Biochemist: The target is a DUF6301 family protein from Nocardia.

Target sequence: MQADIEGAVRIARIARDFEWTWGQDDIERFRLAAGWTLLRRGDYGNTSLSTDLRVNLNQANAYSNRRYIRGSTGRNESLERLSINITDVARDADDALTAALSKSFDQLAEKLTREFGLPSHTESKPGAEIGWVEYDHVVNVMTGSTYLLLEVVNPRRWRERQEFDDED

Starting minibinder: MTDEEFYQRAKALLKELFQRKGISDEVLDEVLKKLEKYKDNPDAILDYIQKEFHKRGIDDDEAFNFMDRIDNQ

Backbone model:
């Protein structure tokens, strides 16, 4: 299992310094700032990108708010979040993988805390999560069973997410 | 599409995906029960589904395809 910790930190810095509008043009603007390539567009305005990260599935996905698909062309009008694979994606979970993902999460969390200061949110293992909420963006790292994600989230969407009081 | 129609479509697509991935009916029932709590909020439905997919090792490409299908008429 490979993790691109330095790449994840670099992307988080780009996101911090980026002038977010959360409109659809942010997708092209951000991919150019990161040096990424468009892979495909979904039928309803979601976008898949190829990243520069050194991982087996070097993909990022930009998700749009479907409730805003009502323009003259039917395209989504706001960007909600960007999700970025920052480790290899494994086929199956096991204890060794869980330990490796946990170690990678801790390394990234430590580096981002030094860069961004105290996190706004944390969730303990299993399924560890750490995030920084700013006025115009949220940076969040999430642990799954087979890979880690880095997210950049529209603050409006983040507030809505935090209103849910569910345990997994 | 209405919030109710979105909710029913999300359930149908989850059942199809979980069957294809070989996920047990017991787990599916548990997920659908939790989803019912969000039936009036499509964004909450999507946030819950994404987190559940990541927890269960559904990769981001498959998640992308699922999210795009929810809006397909």
């Amino acid at each position: 299992m490979q993790a691109d910790i330095e790449g994840a930190v670099r992307i988080a810095r780009i996101a911090r310094d980026f002038e977010w509008t959360w409109g659809q043009d942010d997708i092209e603007r951000f991919r150019l700032a990161a040096g990424w390539t468009l892979l495909r567009r979904g039928d309803y305005g979601n976008t898949s990108l190829s990243t520069d990260l050194r991982v087996n599935l070097n993909q990022a996905n930009a998700y749009s708010n479907r409730r805003y698909i009502r323009g003259s062309t039917g395209r989504n009008e706001s960007l909600e979040r960007l999700s970025i694979n920052i480790t290899d994606v494994a086929r199956d979970a096991d204890d060794a993988l869980t330990a490796a993902l946990s170690k990678s999460f801790d390394q990234l969390a430590e580096k981002l805390t030094r860069e961004f200061g105290l996190p706004s949110h944390t969730e303990s293992k299993p399924g560890a999560e750490i995030g920084w909420v700013e006025y115009d963006h949220v940076v969040n790292v999430m642990t799954g069973s087979t890979y880690l994600l880095l997210e950049v989230v529209n603050p409006r969407r983040w507030r809505e997410r935090q209103e849910f009081d569910d345990e997994d | 599409m209405t919030d109710e129609e979105f909710y029913q479509r999300a359930k149908a697509l989850l059942k199809e995906l979980f069957q294809r991935k070989g996920i047990s009916d017991e787990v599916l029932d548990e997920v659908l029960k939790k989803l019912e709590k969000y039936k009036d909020n499509p964004d909450a439905i999507l946030d819950y589904i994404q987190k559940e997919f990541h927890k269960r090792g559904i990769d981001d490409d498959e998640a992308f395809n699922f999210m795009d299908r929810i809006d397909n008429q």

Structural biologist: Every structure and change in binding here is computed, not measured.

Biochemist: What does D61K do? The binder's Asp61 forms a salt bridge with target Arg40 and a hydrogen bond with Gln59.

Structural biologist: It ranks worse than the starting design. Lysine gives up both and rests against target Leu57; a positive charge probably suits Arg40 poorly.

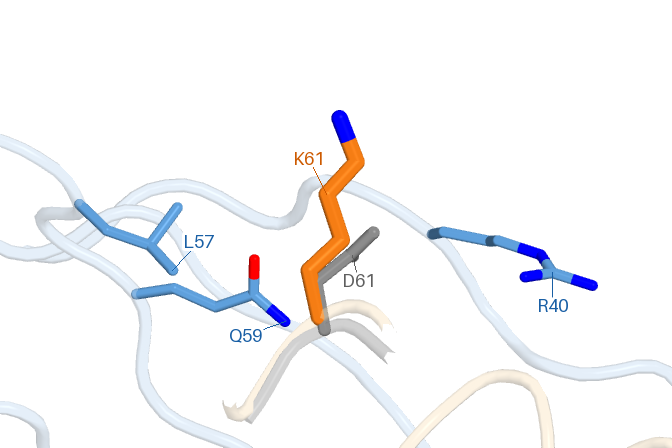
D61K near target Arg40, Leu57 and Gln59, with the old side chain gray, the new one orange and target residues blue. In every panel, a dashed line is a polar contact in that particular model; the discussion ignores those that don't recur across predictions.

Biochemist: And D68E? Binder Asp68 touches target Gly42 and hydrogen-bonds to the backbone of Asp43, close to its like charge.

Structural biologist: Computed binding goes up, making this variant the incumbent. Glutamate keeps those contacts and adds a hydrogen bond to target Asn46, plausibly through its longer reach.

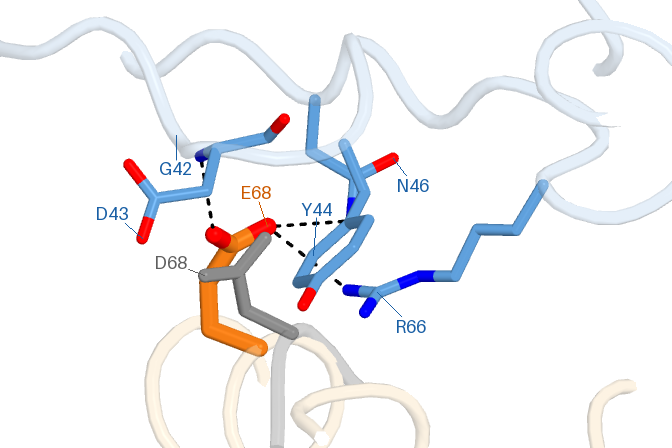
D68E beside target Gly42, Asp43 and Asn46.

Biochemist: In P42V+Q73H, binder Pro42 lies against target Arg67, while Gln73 grazes target Tyr44.

Structural biologist: Predicted affinity is much lower. Valine only brushes target Arg66, and histidine finds no lasting partner. Proline may have stabilized the start of helix 3, but the edits aren't separated.

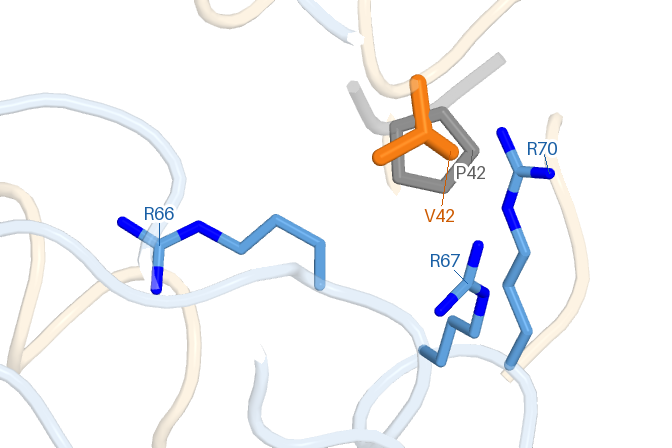
P42V near target Arg66, Arg67 and Arg70.

Biochemist: What about Q50V+N65Y? Binder Gln50 hydrogen-bonds to target Arg81, and Asn65 to target Arg40.

Structural biologist: It ranks far worse, with no reliable placement on the target. Replacing either amide could disrupt its arginine partnership.

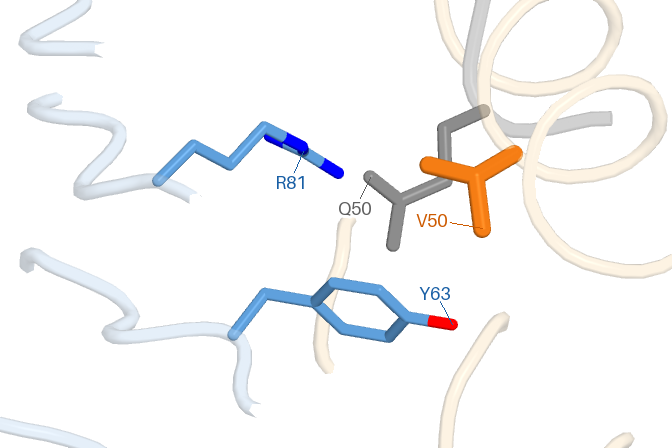
Q50V near target Tyr63 and Arg81.

Biochemist: D47N+K51L removes two binder charges: Asp47 pairs with target Arg157, and Lys51 lightly contacts target Glu129.

Structural biologist: The pair is predicted to impair binding severely, and the docking becomes uncertain. Losing an acid facing an arginine-rich patch is a plausible cause, though not an isolated one.

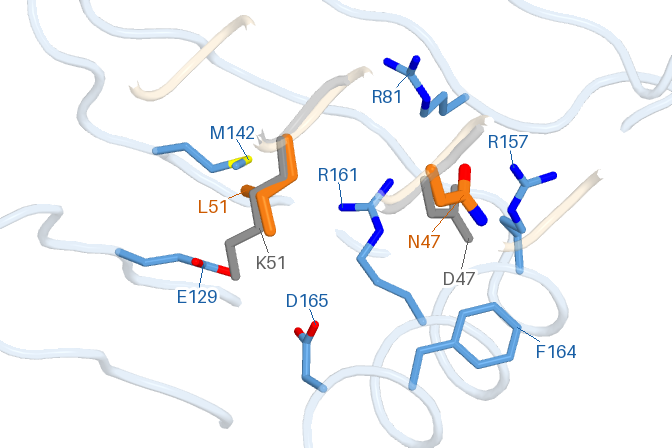
D47N+K51L laid onto the earlier pose, near target Glu129, Arg157 and Arg161.

Biochemist: How does M67K fare? Binder Met67 leans on target Tyr63.

Structural biologist: Computed binding falls sharply. Lysine still meets Tyr63 and even hydrogen-bonds to the target's Ser64 backbone. The contacts don't explain the drop; perhaps a charge is costly beside this ring.

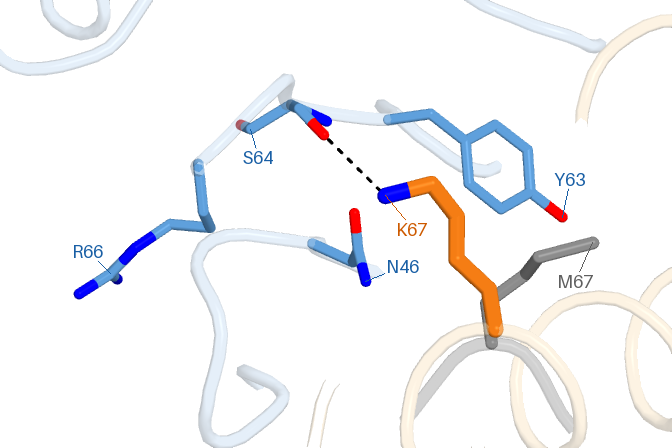
M67K beside target Tyr63 and Ser64.

Biochemist: Take G57L+D60H. Binder Gly57 makes a backbone hydrogen bond to target Ser145; Asp60 hydrogen-bonds to target Ser83 and, through backbone, Asn61 and Tyr147.

Structural biologist: That ranks much worse, and no trustworthy pose emerges. The loop may need glycine's flexibility, or histidine may fit badly.

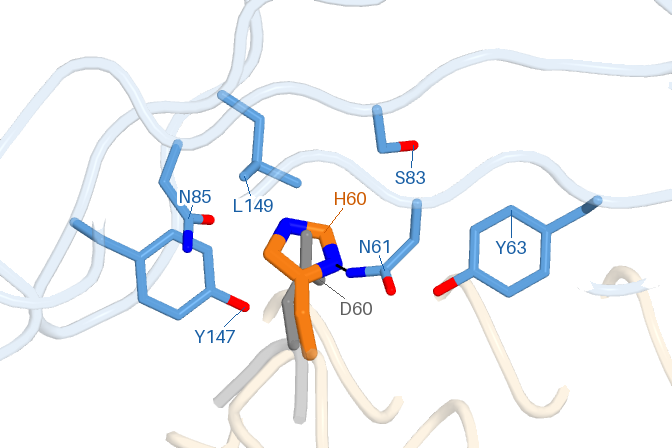
D60H near target Asn61, Ser83 and Tyr147.

Biochemist: And M1W+E68T? Binder Met1 skims target Arg67 and Arg70, while Glu68 hydrogen-bonds to target Asn46 and the Asp43 backbone.

Structural biologist: Predicted affinity drops steeply, leaving the binder's position unresolved. Threonine is probably too short for glutamate's bonds, although tryptophan could also contribute.

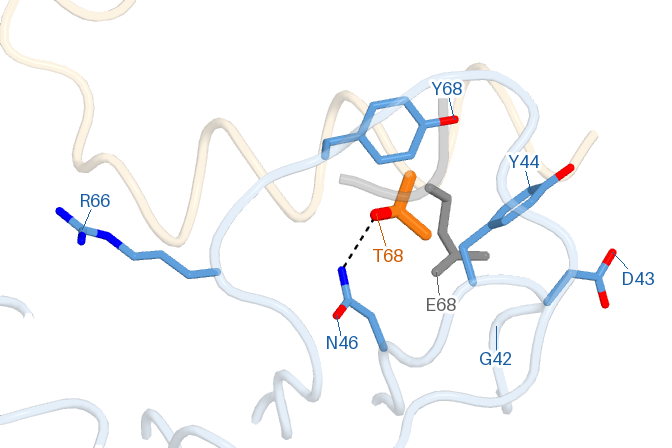
E68T near target Gly42, Asp43 and Asn46.

Biochemist: D3Y+M67L replaces binder Asp3, salt-bridged to target Arg67, and Met67, against target Tyr63.

Structural biologist: It ranks far below the incumbent. The new tyrosine lies against target Ile69 and Arg70, and leucine keeps the Tyr63 contact. The lost salt bridge may matter, but leucine's shape could too.

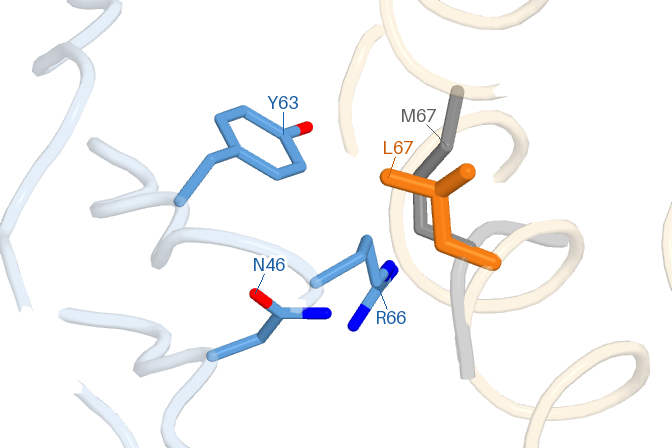
M67L beside target Asn46, Tyr63 and Arg66.

Biochemist: What happens with D60L+N72K? Binder Asp60 has its hydrogen bond to target Ser83, and Asn72 has one to target Tyr44.

Structural biologist: This is predicted to improve binding and becomes the incumbent. Leucine nestles among target Gln59, Asn61, Ser83, Ile84, Asn85 and Leu149, while lysine lies along Tyr44 without the hydrogen bond. Binder Asp47 gains a salt bridge to target Arg81, and binder Asp61 loses its bridge to Arg40. Covering the target's sheet with a nonpolar group may outweigh the lost bonds, though both edits arrive together.

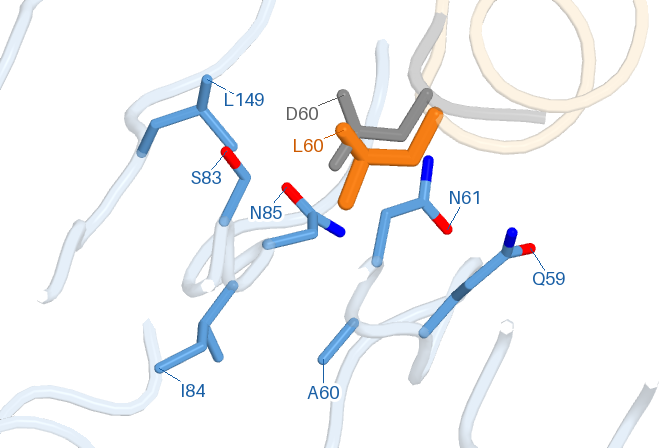
D60L among target Asn61, Ser83, Ile84, Asn85 and Leu149.

Biochemist: Is K55L felt? Binder Lys55 hydrogen-bonds to target Ser145 through its backbone.

Structural biologist: Computed binding is essentially unchanged, so the incumbent stays. Leucine keeps that bond, suggesting the side chain matters little.

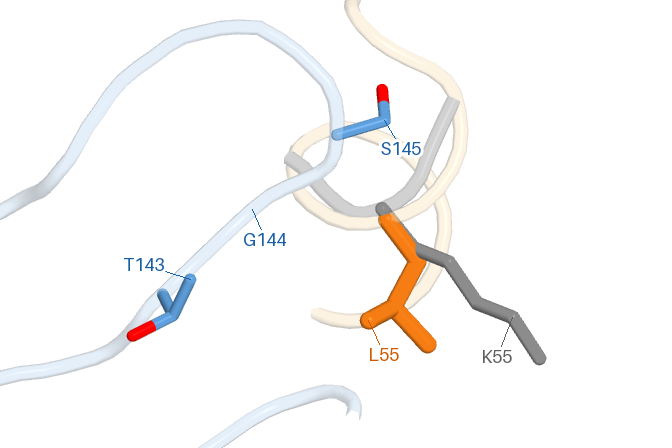
K55L beside target Thr143, Gly144 and Ser145.

Biochemist: Consider H54L+A63T. Binder His54 contacts the target stretch from Met142 to Leu149, hydrogen-bonding to the Gly144 and Tyr147 backbones. Binder Ala63 grazes target Asn61 and Tyr63.

Structural biologist: Predicted affinity is higher, and this variant takes over as incumbent. Leucine loses histidine's side-chain bonds but sits against target Met142, Thr143, Gly144, Tyr147 and Leu149, keeping a backbone bond to Ser145. Threonine just brushes target Tyr63, and binder Asp43 gains contacts with target Asn65 and Arg66. The largely hydrophobic patch plausibly prefers leucine, but threonine's share is unknown.

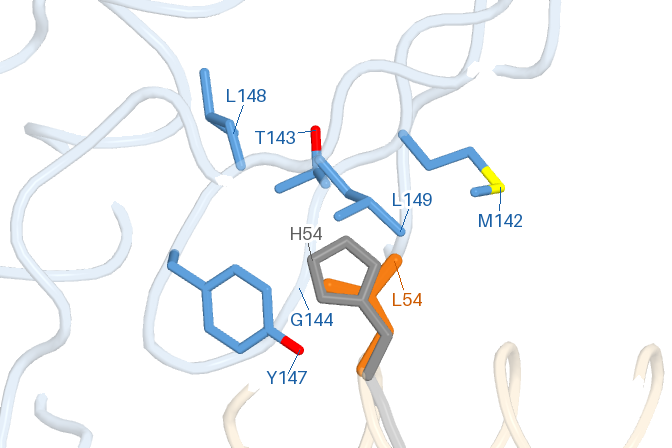
H54L against target Met142, Tyr147 and Leu149.

Biochemist: And D43G+D61I? Binder Asp43 hydrogen-bonds to target Asn65 and the Arg66 backbone, and touches Arg157. Binder Asp61 now only skims target Leu57 and Gln59.

Structural biologist: It ranks worse, and the binder shifts. Glycine makes a backbone bond to target Ser64, isoleucine grazes target Leu57 and Arg91, and binder Asn41 and Ala44 leave target Phe164. Removing aspartate may free the start of helix 3.

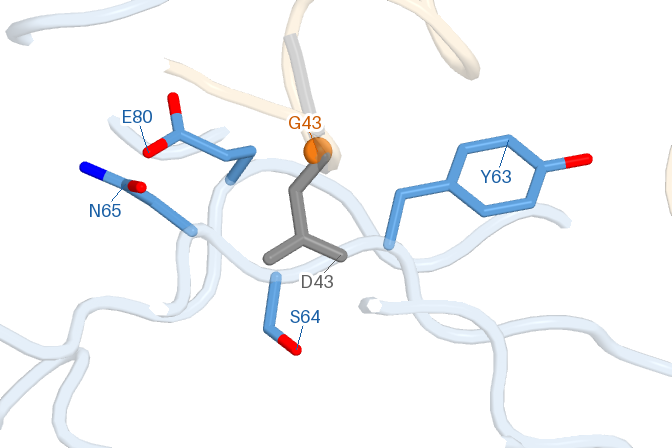
D43G near target Ser64 and Asn65, with the old binder laid onto the new pose.

Biochemist: N41G+I58A trims two binder loop residues: Asn41 rests on target Phe164, and Ile58 has a backbone bond to target Tyr147.

Structural biologist: Computed binding goes down. Glycine hardly reaches Phe164, while alanine keeps the backbone bond. Less cover for the ring, or looser loops, could be responsible.

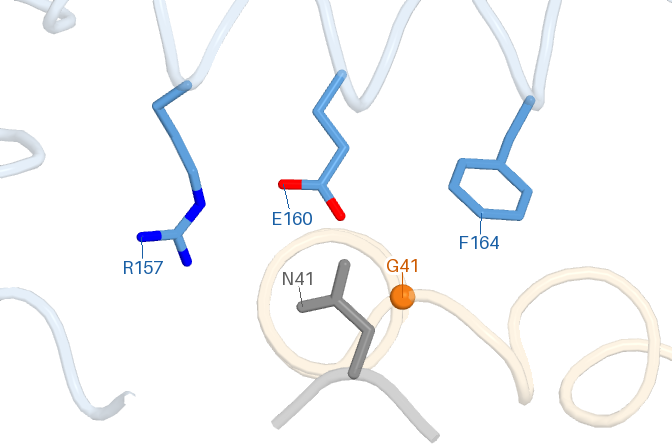
N41G near target Arg157, Glu160 and Phe164.

Biochemist: What about Q50S+D61I? Binder Gln50 now hydrogen-bonds to target Tyr63 and touches Arg81 and Leu149; Asp61 remains marginal, by target Leu57 and Gln59.

Structural biologist: It ranks level with the incumbent, which stays. Serine hydrogen-bonds to Arg81 and isoleucine meets Leu57. Unless the effects cancel, both are tolerated, which points toward D43G as the trouble in the previous D61I variant.

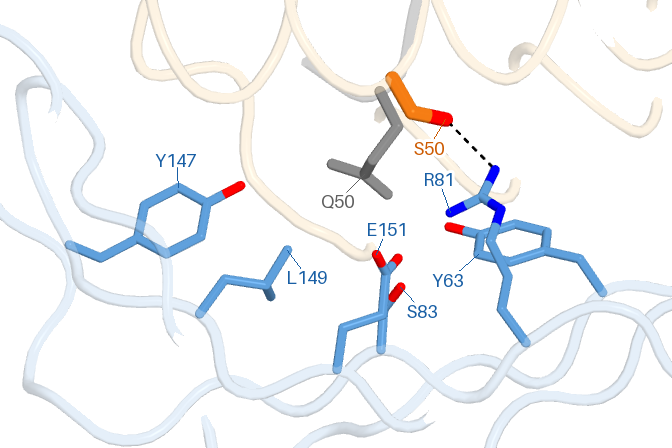
Q50S near target Tyr63, Arg81 and Leu149.

Biochemist: How does M67I compare, given binder Met67's contact with target Tyr63?

Structural biologist: Predicted affinity holds about steady, and the edit isn't kept. Isoleucine preserves the contact. Lysine touched the ring too, so being uncharged may be what counts, though the leucine variant leaves room for doubt.

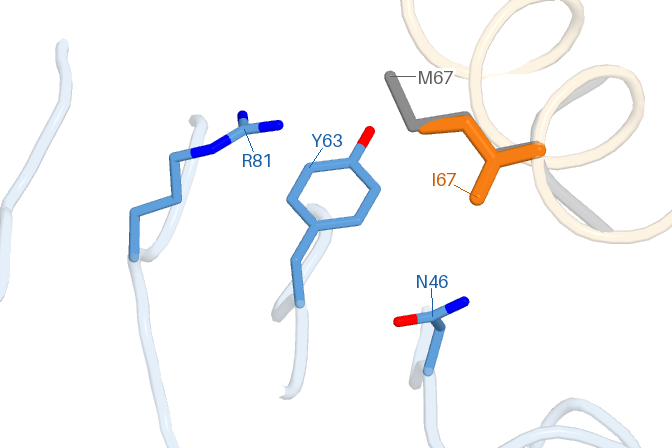
M67I beside target Tyr63.

Biochemist: And L60A? Binder Leu60 fits against target Ser83, Ile84, Asn85 and Leu149, with a backbone bond to Asn61.

Structural biologist: It is predicted to impair binding. Alanine retains the backbone bond but loses the side-chain contacts, so leucine's bulk appears to matter.

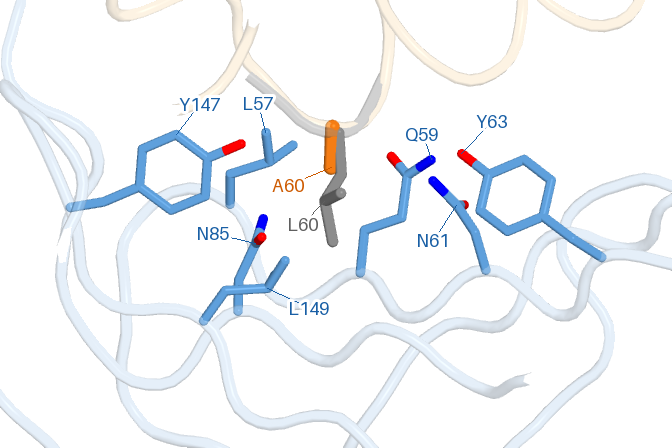
L60A near target Asn61, Asn85 and Leu149.

Biochemist: Which design comes out best?

Structural biologist: The incumbent carrying H54L+D60L+A63T+D68E+N72K. It ranks far better than the start, with a confidently predicted interface.

Its sequence: MTDEEFYQRAKALLKELFQRKGISDEVLDEVLKKLEKYKDNPDAILDYIQKEFLKRGIDLDETFNFMERIDKQ

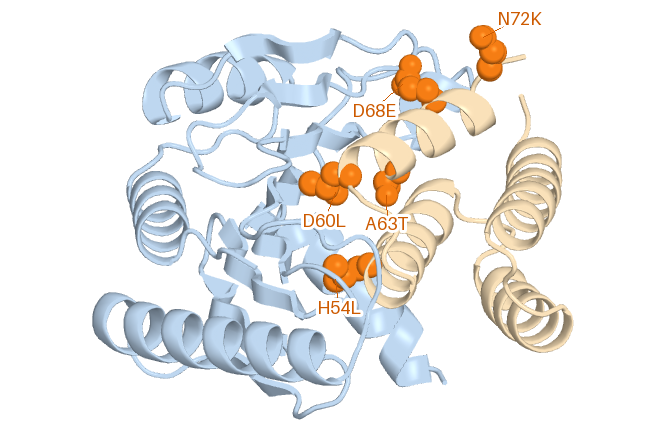
The final complex, with the target pale blue, the binder pale orange and the changed side chains as orange spheres.

Biochemist: What does this target want from a binder?

Structural biologist: The predictions favor leucines at binder positions 54 and 60, covering the target's sheet around Leu149, with the loop between them making backbone bonds to target Ser145 and Tyr147. Binder Phe64 covers the neighboring surface around target Thr47, Ser48 and Asn61 throughout, though it is never varied. Position 67 accepts methionine or isoleucine against target Tyr63.

Around that core, they favor glutamate at binder position 68, reaching target Asn46. Less certainly, since the evidence comes from paired edits, they favor binder Asp47 facing target Arg81, Arg157 and Arg161, Asp43 by target Asn65, a hydrogen-bonding side chain at 50, and Asn41 against target Phe164. Position 55 looks permissive.

They argue against lysine at binder positions 61 or 67 and against shrinking Leu60. Replacing binder Asp3, Pro42, Gly57 or Asn65 also looks risky, although none is tested alone.